The target was the fluoroacetyl-CoA-specific thioesterase-like domain-containing protein from Acidobacteriota.

Target sequence: MKEIPLGTTGRHHLLVTPETAIDFIGDERARVLSTPHMIAFMEWAAREAIRPYLDENEDSLGTLVDIRHLAATPVGMSVEFTATVTEVKGRRVMFRVEARDEKELIGEGRHERFVADIPRLVAALAAKKAN

Starting minibinder sequence: DDDDEDRDMTVTIVRDDPDGTRHVIVIDYDAATDTVIVRYERIVGGVVLERYRFIAPRIVVGPLNTTTYRYLVRFLTGESFEGWTVTTRIN

Co-folded model of the target and the binder:
Amino acid sequence: MKEIPLGTTGRHHLLVTPETAIDFIGDERARVLSTPHMIAFMEWAAREAIRPYLDENEDSLGTLVDIRHLAATPVGMSVEFTATVTEVKGRRVMFRVEARDEKELIGEGRHERFVADIPRLVAALAAKKAN
Amino acid sequence: DDDDEDRDMTVTIVRDDPDGTRHVIVIDYDAATDTVIVRYERIVGGVVLERYRFIAPRIVVGPLNTTTYRYLVRFLTGESFEGWTVTTRIN
Repeated sequence: MKEIPLGTTGRHHLLVTPETAIDFIGDERARVLSTPHMIAFMEWAAREAIRPYLDENEDSLGTLVDIRHLAATPVGMSVEFTATVTEVKGRRVMFRVEARDEKELIGEGRHERFVADIPRLVAALAAKKAN
Repeated sequence: DDDDEDRDMTVTIVRDDPDGTRHVIVIDYDAATDTVIVRYERIVGGVVLERYRFIAPRIVVGPLNTTTYRYLVRFLTGESFEGWTVTTRIN
């Protein structure tokens, strides 16, 4: 694991489609981006932000999500997701995450990822199964 | 049912796996603001390995019914809905 600079930023762009939306009224014209999808793309932005600093045998795993979904975004609008590194303590990386549609901030919060050594994780899981 | 969305409620959705992993999802609904707080923990050997929390208007999460619970289980855990226990407490 290379040193991860504070302020390291990942971005992701999403056009909201029926697949990423939820329909509460039964009218396709009222479909809006669902909270689970908003969170998934925030997590994706964070994972990709730090990937260049990880060794080939490493990956990051989400350990904390603490966010607010502030506004609805209809199908056909775009959303920009950002994840910015705010703290690094050992293998724990904390992010500020935001989502903005074409009009406003629609989501914000914190996200934590743990950088795992995948061979070590696999060995620990195998040892647990053996007992 | 429209009546359930007129009252505060808590939905607890739990699965215990044979390997000792416990999954706990809690949805707290505030009828006055039409807002949910969703929490998820994955617990192995008494240790919380994942903790998710989000606060959102119900309209962007879904109606408080089995369709939404299936979706949240898939989203939060990657698992199918089979074997989960749903408990609803209305206040």

All structures and binding effects described here were predicted by computation, and none was measured.

In the first step, Y52Q was predicted to be harmful to binding. Tyr52, on the binder's fourth strand, had hydrogen-bonded to target Glu43 and packed against Glu43 and Val65. Glutamine kept only the Val65 contact, and binder Phe54 lost its packing on target Ile67. The long aromatic side chain was probably needed to reach Glu43, and the starting design remained the incumbent.

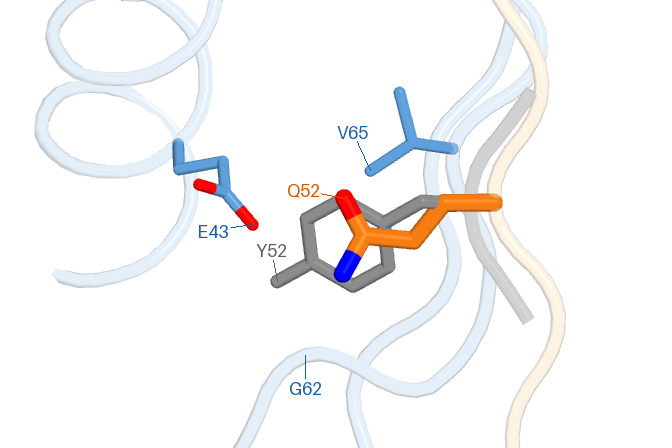
Y52Q, with the old side chain in gray, the new one in orange, and target Glu43, Gly62 and Val65 in blue. Only one of the repeated predictions is pictured each time, with dashes for its possible hydrogen bonds; the text follows the consensus of the predictions, so the two can differ.

With R58V, the binder's modelled hold on the target tightened. Arg58, in a binder loop, had made no stable contact, whereas valine grazed target Phe24, and binder Arg53 gained packing on target Asp66. A small nonpolar group may have suited the aromatic neighbor better than a charged one. The change was carried forward.

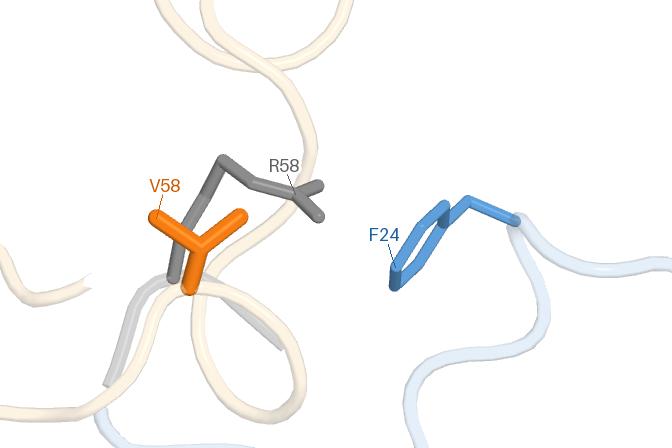
R58V beside target Phe24.

In the next step, A56L rendered the binder far less sticky toward the target in the prediction. Ala56, on the fourth strand, had rested against target Thr35, and with leucine the binder could not be placed reliably. The site probably had room for little more than a methyl group, and alanine was retained.

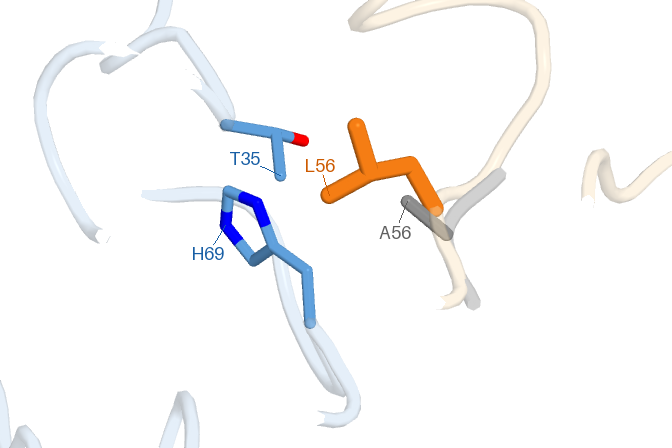
A56L laid onto the earlier design's pose, with target Thr35 and His69.

The Y71Q form was computed to perform on a par with the incumbent. Tyr71, on the binder's first helix, had hydrogen-bonded to target Ser34 and His37 and lain against Pro36. Glutamine made no lasting contact, suggesting that these interactions added little net benefit. The change was not adopted.

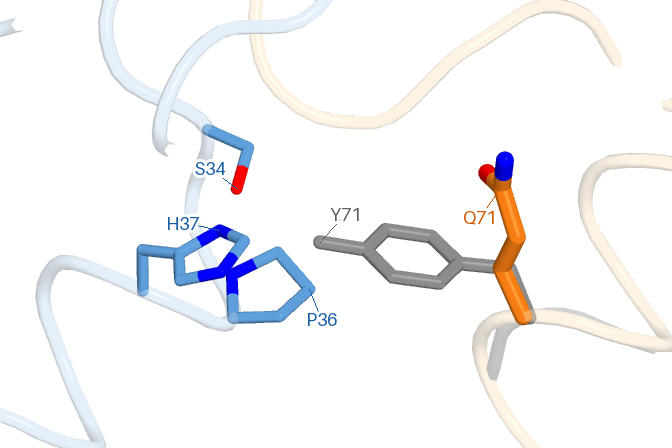
Y71Q with target Ser34, Pro36 and His37.

For predicted binding, F54Y was very harmful and was discarded. Both rings at this fourth-strand position packed against target Thr35, Ile39 and Ile67, so the contacts did not explain the loss. One possibility was the cost of burying a hydroxyl in a largely nonpolar pocket.

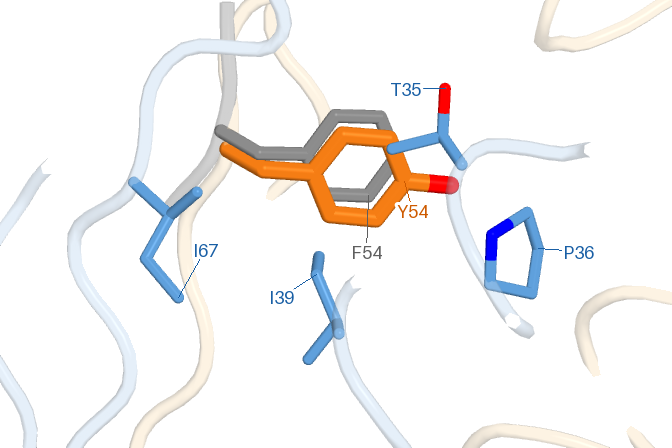
F54Y among target Thr35, Pro36, Ile39 and Ile67.

With V11I, I59F, V60L and V61I together, the expected hold loosened. Position 11, on the first strand, stayed out of contact. In the binder loop, Phe59 traded light contacts around target Phe24 for Ala72, Leu60 added target Val32 to valine's contacts, and Ile61 settled against target Thr35. Elsewhere, binder Arg53 and Phe54 lost packing on target Asp66 and Ile67, respectively, and binder Tyr71 lost its bond to Ser34. The bulkier loop may have shifted the binder, but no single change could be blamed, and none was kept.

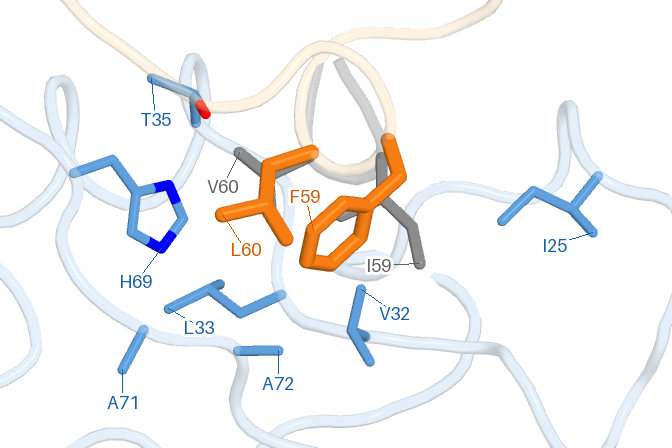
V60L and I59F with target Val32, Thr35, His69 and Ala72.

E50R made the modelled binder stickier toward the target. Glu50, on the fourth strand, had only brushed target Gly62 and Thr63. Arginine hydrogen-bonded to the Gly62 backbone and lay along Thr63, while binder Tyr52 gained contact with target Leu64. Its length and ability to donate hydrogen bonds probably suited this stretch of backbone. This design became the incumbent.

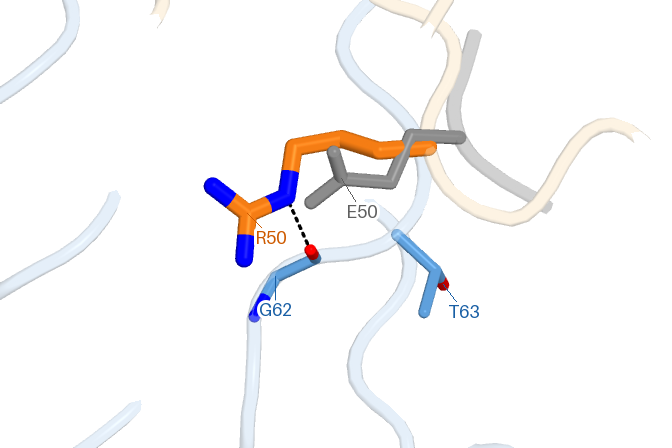
E50R with target Gly62 and Thr63.

The F54L form was predicted to perform far worse than the incumbent and was rejected. Leucine still met target Thr35 but no longer reached Ile39 or Ile67, and binder Tyr52 lost packing on target Glu43 and Leu64. Gains elsewhere, including a salt bridge from binder Arg50 to Glu43, did not compensate. Together with F54Y, this suggested a pocket matched to phenylalanine in both size and polarity.

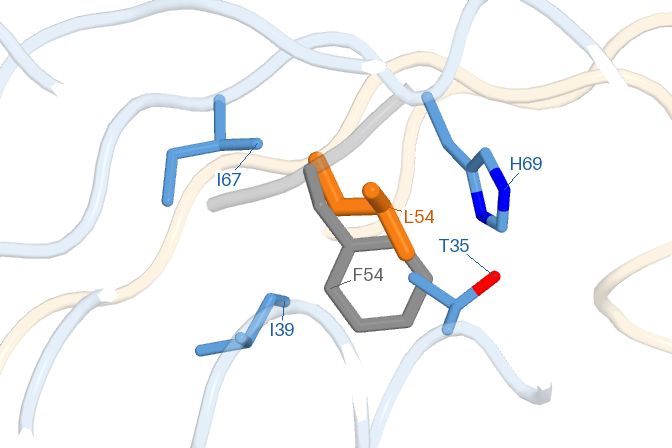
F54L with target Thr35, Ile39, Ile67 and His69.

The combination of V58R, I59A, V60F and Y71L was beneficial for computed binding. In the loop, Phe60 kept the backbone-to-backbone bond to target Thr35 and extended valine's packing on His69 and Ala72 to Val32 and Ala71. Binder Asp19 gained contact with target Lys128, and binder Tyr52 with target Gly62 and Thr63. Meanwhile, Arg58 and Ala59 gave up packing on target Phe24, Leu71 lost tyrosine's contacts, and Phe54 parted from target Ile67. The broad Phe60 ring plausibly outweighed these losses, although its effect was not isolated. All four changes were carried forward, reversing R58V.

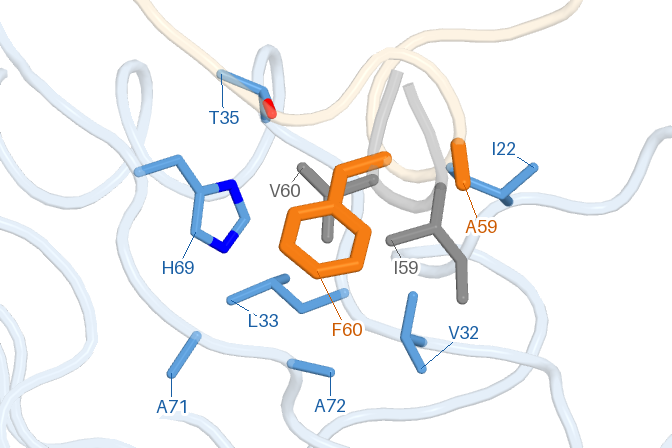
V60F and I59A with target Ile22, Val32, Thr35, His69, Ala71 and Ala72.

With D19Y, L49M, A56R and F60Y, the predicted hold loosened greatly. No reliable bound arrangement emerged, so the new contacts were unknown. In the incumbent, loop residue Asp19 formed a salt bridge with target Lys128, Leu49 on the fourth strand skimmed target Thr63, and Phe60 lay against the patch around target Val32. Crowding of target Thr35 by Arg56 would have been consistent with A56L, but the other changes could also have contributed. The set was dropped.

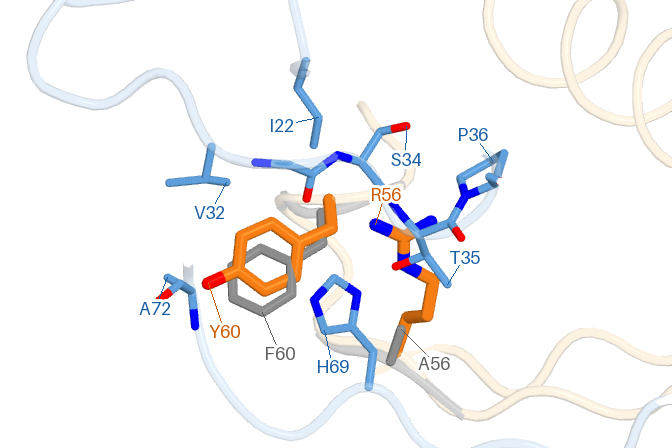
F60Y and A56R laid onto the earlier design's pose, with target Val32, Thr35, Pro36 and His69.

Y52I left the binder less sticky toward the target in the model. Tyrosine had bonded to target Glu43 and covered the strand from Gly62 to Val65, whereas isoleucine touched only Val65. Binder Phe75 also lost target Ile39. Binder Arg50 picked up Glu43 and the Gly62 backbone, apparently without making up the difference. As with glutamine, a smaller side chain seemed unable to span the site, and Tyr52 stayed.

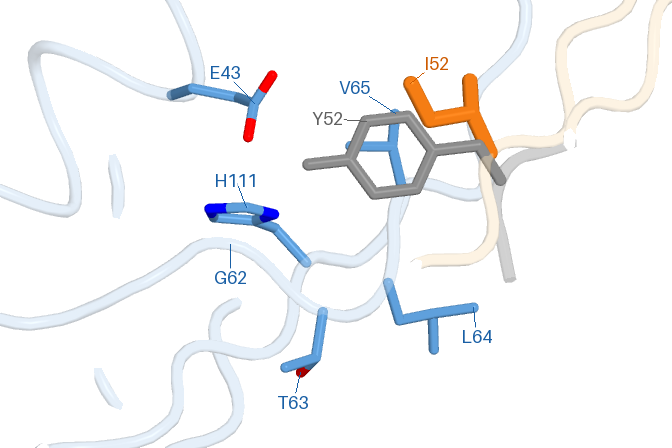
Y52I with target Glu43, Gly62 to Val65, and His111.

The form carrying R50Q, R53N, F54Y and I55L was expected to perform far worse than the incumbent. Along the fourth strand, Gln50 exchanged packing on target Thr63 for a bond to the Gly62 backbone, and Asn53 replaced the salt bridge to target Asp66 with a hydrogen bond. Leu55 preserved isoleucine's contacts, and the backbone pairing at 53 and 55 survived. Although Tyr54 reached target Ile67, it was a likely contributor, given its earlier result alone. The incumbent stood.

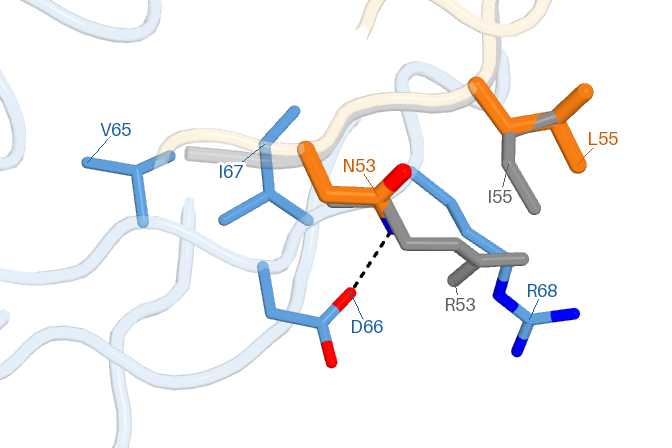
R53N and I55L with target Val65, Asp66, Ile67 and Arg68.

Together, L49R, Y52I, F60N and R74E were very harmful to predicted binding and were not retained. Arg49 made only glancing contacts, and helix position 74 made none before or after. Ile52 again kept only target Val65. Asn60 hydrogen-bonded to target Thr35 and His69 but abandoned Val32, Ala71 and Ala72. Removing both aromatic rings probably cost more than the new polar bonds returned.

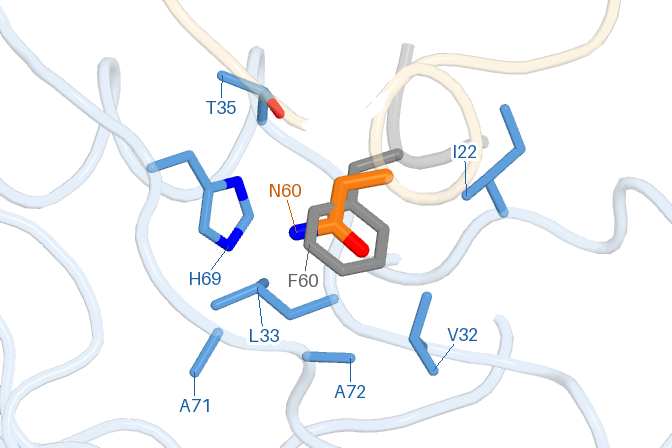
F60N with target Val32, Thr35, His69, Ala71 and Ala72.

With T35I, on the binder's third strand, the computed hold was essentially unchanged. Neither threonine nor isoleucine made steady contact with the target, which probably accounted for the indifference. The binder kept its Thr35.

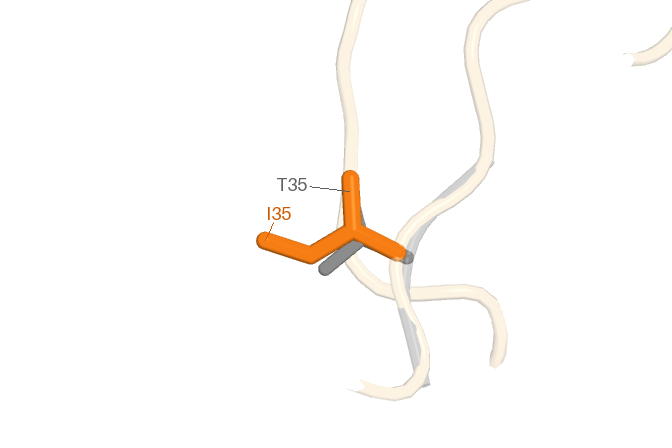
T35I in the binder, with no target residue near enough to draw.

I55E was predicted to leave the binder about as sticky as before. Glutamate preserved the fourth strand's backbone bonds to target Ile67 and His69, but lost the packing on Arg68 and formed no salt bridge with it. This position appeared to act mainly through its backbone. The incumbent was unchanged.

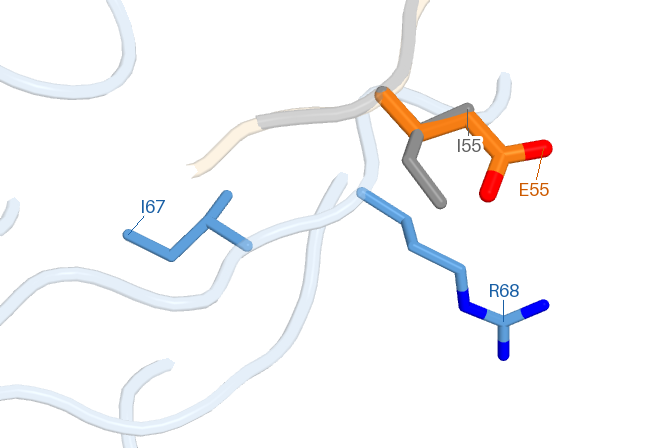
I55E with target Ile67 and Arg68.

The form with L49M, F60H, L72E and F75Y performed far worse than the incumbent in the prediction and was discarded. It could not be positioned on the target with confidence. Previously, binder Leu49 had grazed target Thr63, while on the helix Leu72 had brushed target Pro36 and Phe75 had packed against Pro36 and Ile39. Added polarity at 60, 72 and 75 may have disrupted nonpolar packing, but the effects could not be separated.

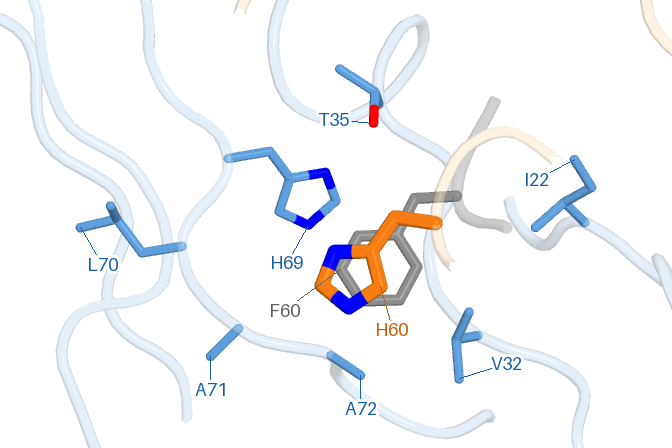
F60H with target Val32, Thr35, His69, Ala71 and Ala72.

The best design carried E50R, I59A, V60F and Y71L. It was predicted to bind far better than the starting design, with a confidently modelled interface.

Final sequence: DDDDEDRDMTVTIVRDDPDGTRHVIVIDYDAATDTVIVRYERIVGGVVLRRYRFIAPRAFVGPLNTTTYRLLVRFLTGESFEGWTVTTRIN

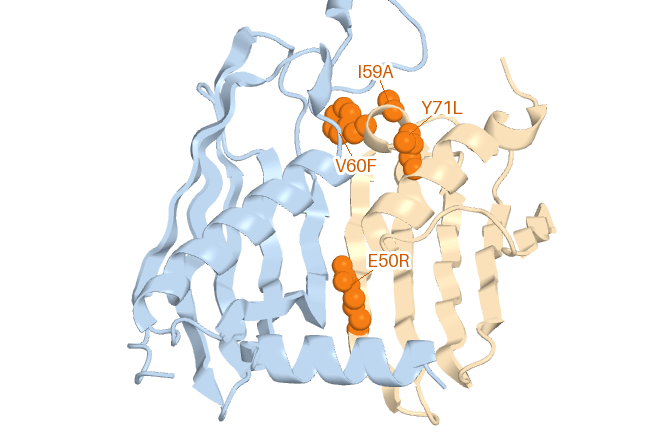
The final complex, with the target in pale blue, the binder in pale orange, and side chains that differ from the start as orange spheres.

Overall, the predictions favored a binder strand paired through the backbones of residues 51, 53 and 55 with the target strand from Thr63 to His69. Along it, they favored arginine at 50, tyrosine at 52 to reach target Glu43, phenylalanine at 54 against target Thr35 and Ile39, and a small residue at 56. The best design also placed nonpolar rings at 60, beside target Val32 and His69, and at 75, against target Pro36 and Ile39, with salt bridges from binder Arg53 and Asp19 to target Asp66 and Lys128, although none of these was tested alone. The side chains at binder positions 35, 55 and 71 tolerated the changes tried. The predictions argued against smaller residues at 52, leucine or tyrosine at 54, bulk at 56 and, less certainly, polar replacements at 60 and 75.